A phenylalanine sits on a helix of the nickel metallochaperone HypA from the Patescibacteria group, beside a strand in which glutamates alternate with mostly hydrophobic residues. This surface is the target site for a nanobody.

Target sequence: MHDLHLADKIIKQILEFGRQNNLQKIKSAYIKIGDIFEHGETISPENLQFNLIILSKATLAEGAKYEVEKMDNLGEYEIVEIEG

Starting nanobody: EVQLQASGGGFVQPGGSLRLSCAASGSTFSYYKRGWFRQAPGKEREFVSAIRVRFDEKSYYADSVKGRFTISRDNSKNTVYLQMNSLRAEDTATYYCAPTIRFRGGYRSIYWGQGTQVTVSS

Co-folded model of the target and the binder:
Amino acid sequence: MHDLHLADKIIKQILEFGRQNNLQKIKSAYIKIGDIFEHGETISPENLQFNLIILSKATLAEGAKYEVEKMDNLGEYEIVEIEG
Amino acid sequence: EVQLQASGGGFVQPGGSLRLSCAASGSTFSYYKRGWFRQAPGKEREFVSAIRVRFDEKSYYADSVKGRFTISRDNSKNTVYLQMNSLRAEDTATYYCAPTIRFRGGYRSIYWGQGTQVTVSS
């Protein structure tokens, strides 16, 4: 199964931030991710980054650089910083 | 959707103290920092302080309030507090609690709730 559910939630939040702050383009986002499980496996930073790039196409976040940092604790995630 | 309720404002003399509260209610999904911003009449809203509500605790302060204000959280009550000590007339403002994210070397919010008035006067 593709782990797009988390990436879909995150991209919608990034795009909403862009809209609420009247940004024309999202240049980058920095995200921290804890232990989030799908099908018995944690979501890897690399897979999340890849899925965010795919979901960004044809949006104001197209071409954005994503930095994803793994945290060793029980937590969902935090959107730490956005640039645009 | 998270709803943030700011409270605890009031009238205080210079040098006094107040403690503001920021309680979360409704949908409790929180994936941003929680922060305080303030706005004096005729001035732009400015960042005061923020705290991480997930993961390890980390706090951030505007230079103008460092050493005088302390932000803290109580996750069991889903509440963030701002302890304001050594208050000055220039701290007079409406204080807003909001979801907070780092942006262009500063801090911004997705949305704003109701504020609480802090008035520091002799």
């Amino acid at each position: 199964m593709h782990d797009l559910h988390l990436a879909d939630k995150i991209i919608k939040q990034i795009l909403e931030f862009g809209r609420q702050n009247n940004l024309q383009k999202i240049k980058s986002a920095y995200i921290k991710i804890g232990d989030i499980f799908e099908h018995g496996e944690t979501i890897s930073p690399e897979n999340l980054q890849f899925n965010l790039i795919i979901l960004s196409k044809a949006t104001l976040a197209e071409g954005a650089k994503y930095e994803v940092e793994k945290m060793d604790n029980l937590g969902e995630y935090e959107i730490v910083e956005i640039e645009g | 959707e998270v709803q943030l309720q700011a409270s605890g404002g009031g009238f205080v003399q210079p040098g006094g103290s107040l403690r503001l509260s920021c309680a979360a209610s409704g949908s409790t999904f929180s994936y941003y920092k929680r922060g305080w911003f303030r706005q004096a009449p005729g001035k732009e809203r400015e960042f005061v302080s923020a705290i991480r509500v997930r993961f390890d605790e980390k706090s951030y302060y505007a230079d103008s309030v460092k050493g005088r204000f302390t932000i803290s959280r109580d996750n069991s009550k889903n509440t963030v507090y701002l302890q304001m000590n050594s208050l000055r007339a220039e701290d007079t403002a409406t204080y807003y609690c909001a979801p907070t994210i780092r942006f262009r070397g500063g801090y911004r919010s997705i949305y704003w709730g109701q504020g609480t008035q802090v008035t520091v006067s002799s």

All structures and outcomes come from computation, and none was measured experimentally. Numbering is sequential along each chain and follows no antibody scheme. Initially, binder CDR3 covers that phenylalanine, target F17, and pairs with the backbone of target V80 and I82, while CDR1 and CDR2 gather around target E78. Each candidate makes swaps in the parent sequence, the best nanobody so far, and replaces it only if predicted binding is improved.

The first candidate combines F29->Q, Y31->N and F103->V, and predicted binding is greatly reduced. No reliable complex emerges. In the parent, binder Y31 lies against target Q13 and Y77, and binder F103 against target F17, L23 and E83. Losing either ring could be responsible, whereas binder F29 has no steady contact to lose.

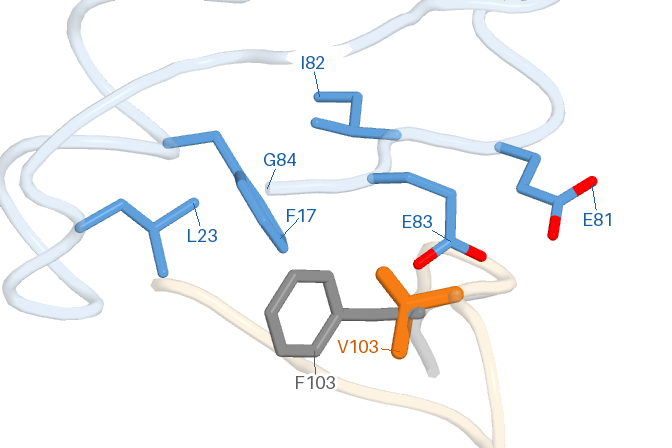
F103->V laid onto the parent pose near target F17, L23 and E83, with the old side chain gray, the new one orange and target residues blue. Only one of the repeated predictions is pictured each time, with dashes for its possible hydrogen bonds; the text goes by what most predictions agree on, which may be fewer bonds.

With R102->E alone, predicted binding is sharply reduced. The arginine forms a salt bridge with target E81 within the paired stretch of backbone. A glutamate probably repels E81, and the nanobody can no longer be placed with confidence.

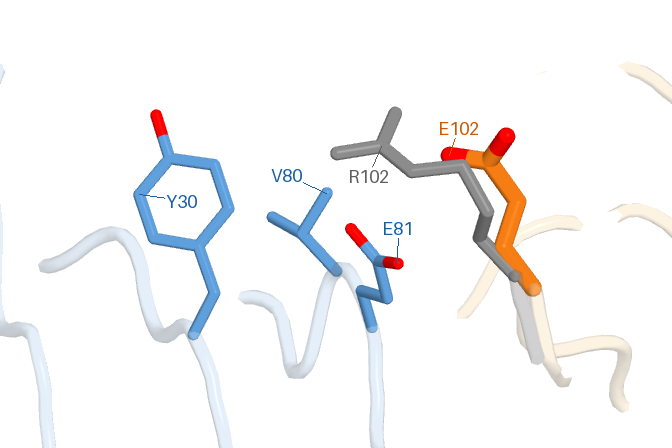
R102->E beside target Y30, V80 and E81.

Pairing F29->Y with R108->Y leaves predicted binding greatly reduced. Of the two original residues, only binder R108 has a steady partner, target F17. A rigid ring may fit poorly there, but the pose is too uncertain to tell.

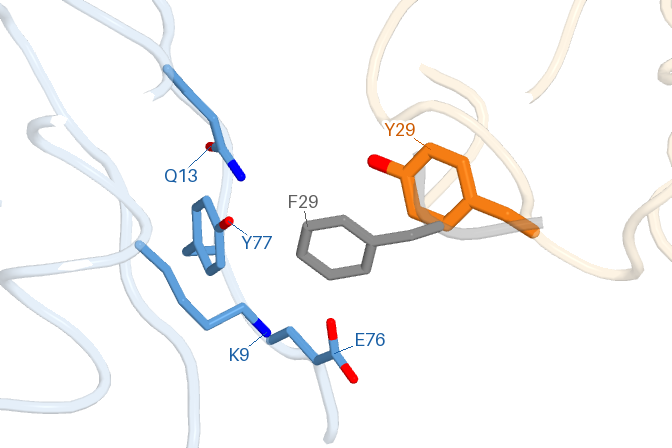
F29->Y laid onto the parent pose near target K9, Q13 and Y77.

For Y31->V, predicted binding is reduced. Valine keeps neither the tyrosine's packing on target Q13 and Y77 nor its backbone hydrogen bond with target I79, and binder K33 loses its salt bridge to target E78. The short, branched side chain seems to seat CDR1 less well.

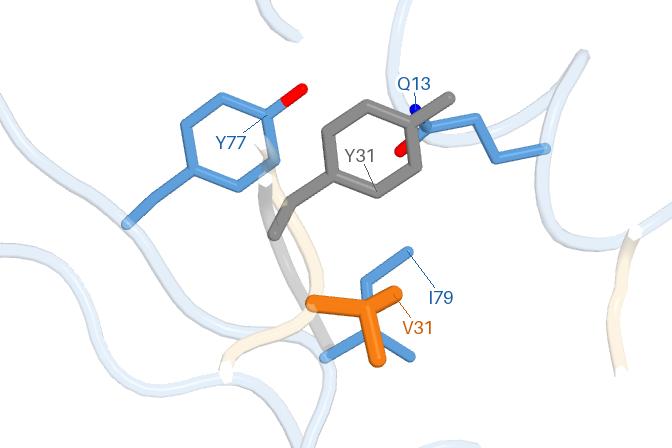
Y31->V beside target Q13, Y77 and I79.

When S30->G accompanies R108->A, predicted binding is improved, and both swaps enter the parent sequence. Where serine had no steady contact, glycine takes over the backbone bond to target I79 from binder Y31, perhaps because it allows more backbone conformations. Binder Y32 gains hydrogen bonds to target E76 and the Y77 backbone, while the alanine still meets target F17. Neither swap can be credited separately.

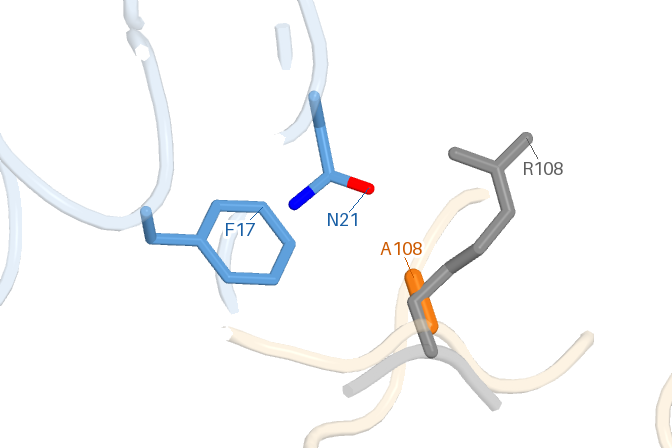
R108->A near target F17 and N21.

The next candidate carries Y32->K and F103->K, and predicted binding is strongly reduced. Lysines replace one ring lying along target E76 to E78 and another resting on target F17 and L23, leaving no dependable pose. Placing a charge against that hydrophobic pair is plausibly costly.

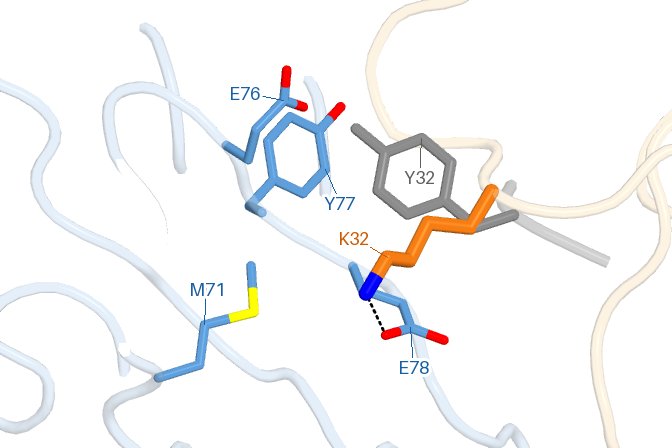
Y32->K near target M71, E76, Y77 and E78.

After Y31->F, predicted binding is essentially unchanged, so the parent keeps tyrosine. Phenylalanine preserves the packing on target Q13 and also reaches target I79, suggesting that the ring matters more than its hydroxyl.

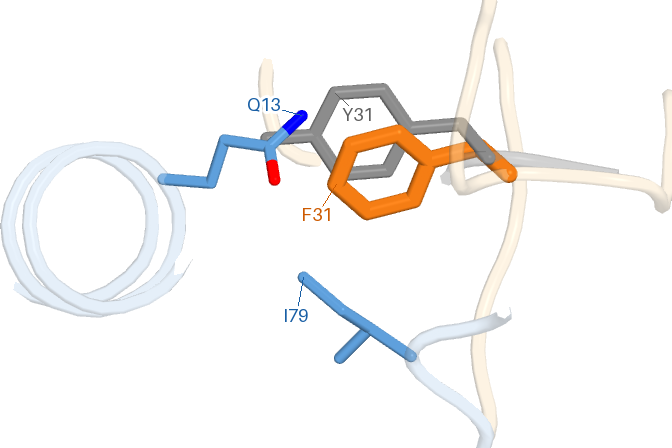
Y31->F beside target Q13 and I79.

Together, F55->I and I101->N leave predicted binding greatly reduced. The model finds no convincing arrangement. In the parent, binder F55 contacts target M71, N73 and E76, and binder I101 contacts target F17, E81 and I82. A polar amide probably suits the latter, largely hydrophobic site poorly, though the lost ring may also count.

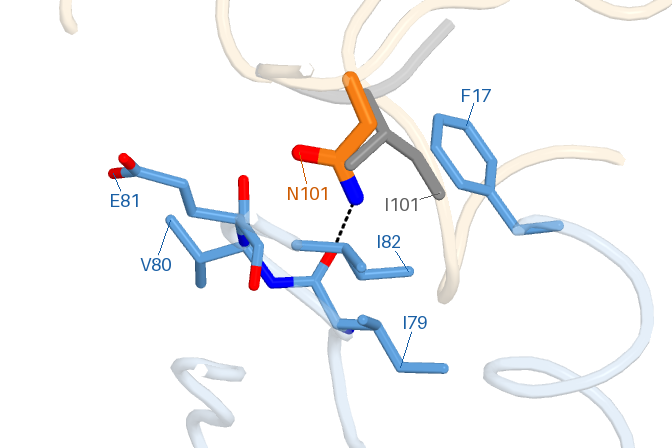
I101->N among target F17, I79, E81 and I82.

With R54->H, F55->D and A108->P, predicted binding is severely reduced. The swaps remove the arginine that pairs with target E76, put an acid near that same glutamate and constrain the backbone beside target F17. Charge repulsion is one possible cause, but no trustworthy pose is available to support it.

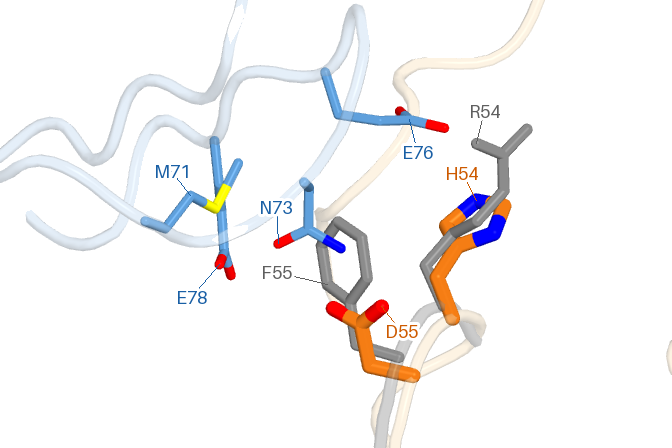
F55->D and R54->H laid onto the parent pose near target M71, N73, E76 and E78.

In the candidate bearing R102->K and F103->S, predicted binding is reduced. Lysine keeps the backbone bond to target I82 but loses the one to V80 and the salt bridge with E81. Serine touches target F17 and bonds to the I82 backbone, yet no longer reaches L23 or E83. Both changes may loosen CDR3.

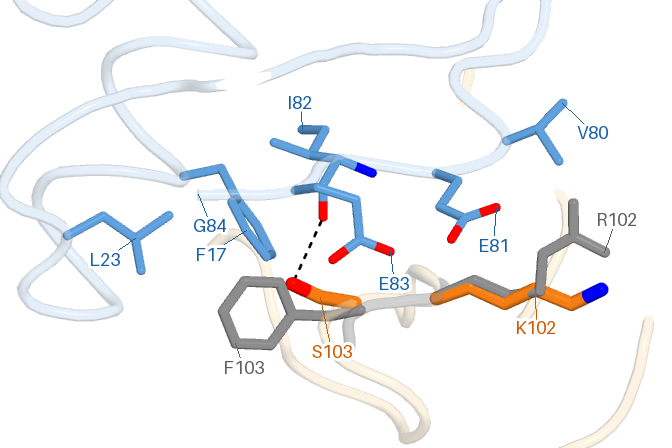
R102->K and F103->S near target F17, L23, E81 and I82.

F29->S, R52->Y and R102->I come together, and predicted binding is improved; all three are carried forward. Serine retains a backbone bond to target Q13, adds a hydrogen bond to K9 and contacts Y77. Tyrosine trades the salt bridge with target E78 for a hydrogen bond and packing. Isoleucine, a good strand former, preserves both backbone bonds to target V80 and I82, so the lost salt bridge to E81 appears dispensable in this combination.

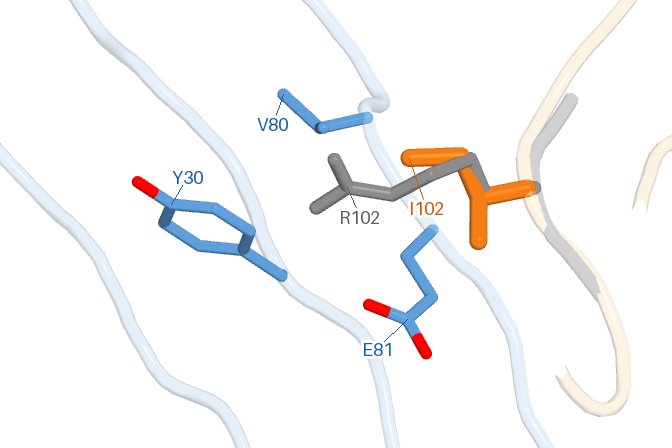
R102->I beside target Y30, V80 and E81.

On combining Y31->Q, Y32->H and S109->Y, predicted binding is greatly reduced. The parent's tyrosines rest on target Q13 and I79 and on target E76 and E78, respectively, while the backbone of binder S109 bonds to target N21. The candidate has no well-defined pose, so the cause stays open.

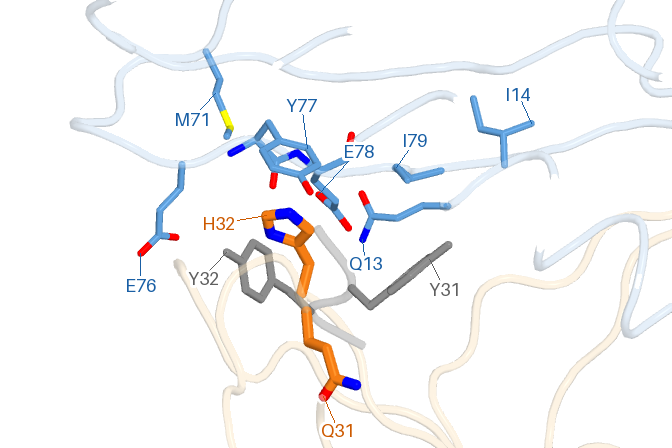
Y32->H and Y31->Q laid onto the parent pose near target Q13, E76, E78 and I79.

The swaps Y32->N, F55->K and I102->L leave predicted binding reduced. Leucine reproduces the isoleucine's contacts, and asparagine bonds to target E78 but gives up packing on E76. Lysine exchanges the ring's contact with target M71 for a salt bridge to E78, a gain possibly offset by the like charge of nearby target K32.

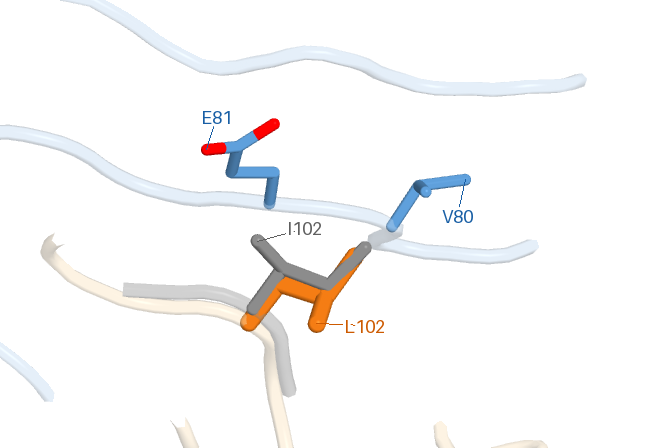
I102->L beside target V80 and E81.

For Y31->R with S109->N, predicted binding is sharply reduced. No reliable complex is modelled. Arginine may be a poor substitute for the ring on target Q13 and I79, although the swap next to target N21 could contribute.

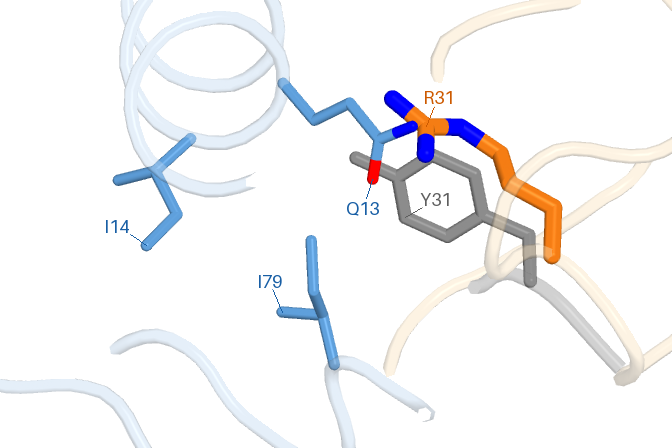
Y31->R near target Q13, I14 and I79.

When G30->D, K33->R and I101->M are combined, predicted binding is greatly reduced, and the nanobody shifts. Aspartate pairs with target K9 but lacks glycine's backbone bond to target I79. Arginine only grazes target E78, where lysine made a salt bridge, while methionine still covers target F17 and I82. Binder S29 also loses its contacts, pointing tentatively to a displaced CDR1.

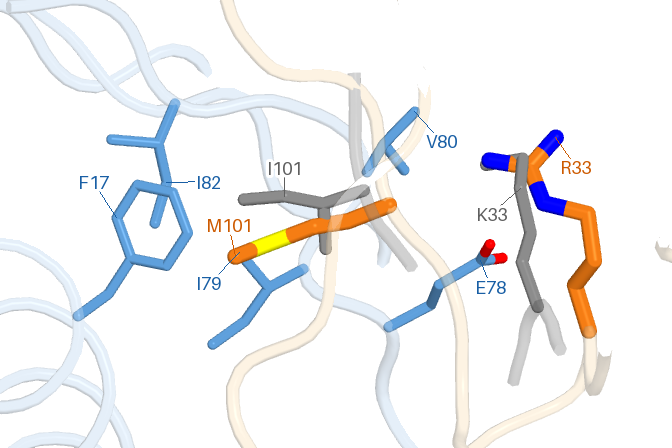
I101->M and K33->R near target F17, E78, V80 and I82.

With the single reversion Y52->R, predicted binding is reduced. The salt bridge to target E78 returns, as do two hydrogen bonds from binder Y32. Tyrosine's mix of packing and hydrogen bonding apparently serves this glutamate better than an opposite charge does.

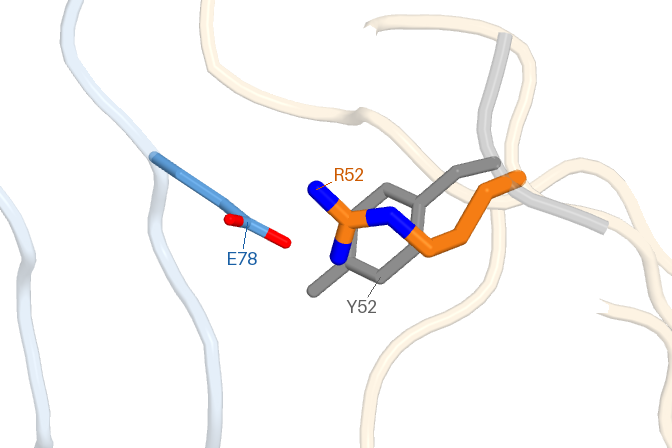
Y52->R beside target E78.

S109->P is tried alone, and predicted binding is improved, so proline joins the parent sequence. It only brushes target F17, the serine's backbone bond to target N21 is absent, and binder A108 leaves F17, though binder Y32 gains a bond to target E76. These contacts hardly explain the result; proline may stiffen the loop in a useful shape.

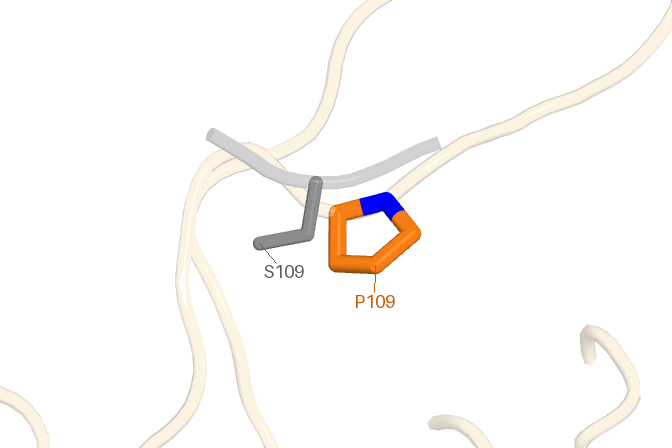
S109->P, with no target residue near enough to draw.

Following S29->I, G30->S and Y111->M, predicted binding is reduced. Binder position 29 loses its hydrogen bonds to target K9 and Q13, and position 30 trades its backbone bond with target I79 for packing on Y77. Methionine meets target Q13, whereas tyrosine skimmed Q20. The lost bonds, including that of binder Y52 to target E78, probably outweigh the new packing.

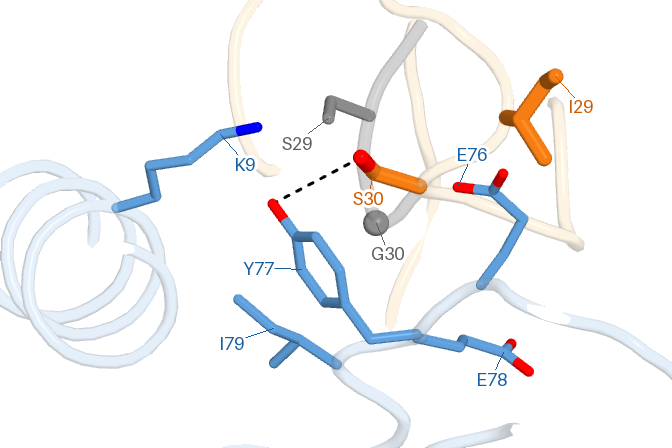
G30->S and S29->I near target K9, E76, Y77 and I79.

With Y32->H and Y111->N, predicted binding is improved, and both swaps are kept. Histidine maintains tyrosine's contacts with target E76 and E78 and adds a bond to the Y77 backbone. Asparagine turns a glancing contact with target Q20 into backbone and side-chain hydrogen bonds. Either may supply the gain, and histidine's earlier poor showing likely reflects the swaps or parent that came with it.

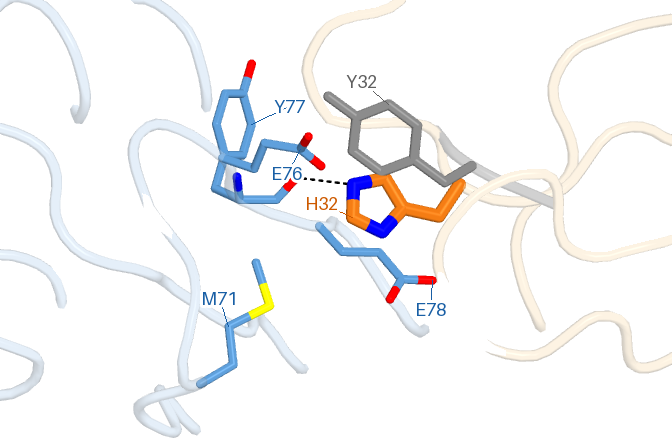
Y32->H near target M71, E76, Y77 and E78.

This candidate is the best overall, with a confidently modelled interface and predicted binding greatly improved over the start. It carries F29->S, S30->G, Y32->H, R52->Y, R102->I, R108->A, S109->P and Y111->N.

Final nanobody: EVQLQASGGGFVQPGGSLRLSCAASGSTSGYHKRGWFRQAPGKEREFVSAIYVRFDEKSYYADSVKGRFTISRDNSKNTVYLQMNSLRAEDTATYYCAPTIIFRGGYAPINWGQGTQVTVSS

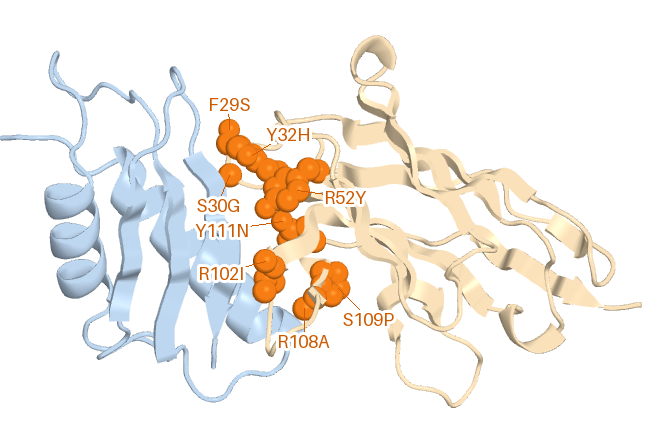
The whole final complex, with the target pale blue, the binder pale orange and side chains that differ from the start as orange spheres.

The predictions favor a binder that pairs with the target strand and covers the neighboring hydrophobic patch. Binder G30 and I102 supply backbone bonds to target I79, V80 and I82, while hydrophobic binder I101 and aromatic F103 together cover target F17, I82 and L23. Along the helix, the preferred binder has an aromatic ring at 31 against target Q13, alanine at 108, proline at 109, and small polar residues at 29 and 111. Target E76 and E78 are met by positive binder K33 and R54 and by hydrogen-bonding rings at 32 and 52, with binder F55 packing nearby. Among the retained swaps, only Y52 and P109 have support from isolated changes.

The same predictions disfavor an acid at binder 102 and valine in place of the ring at 31. Less certainly, because the swaps came in groups, they argue against replacing glycine at 30, placing a charge at 55, making 101 polar, or giving 103 a small or charged side chain.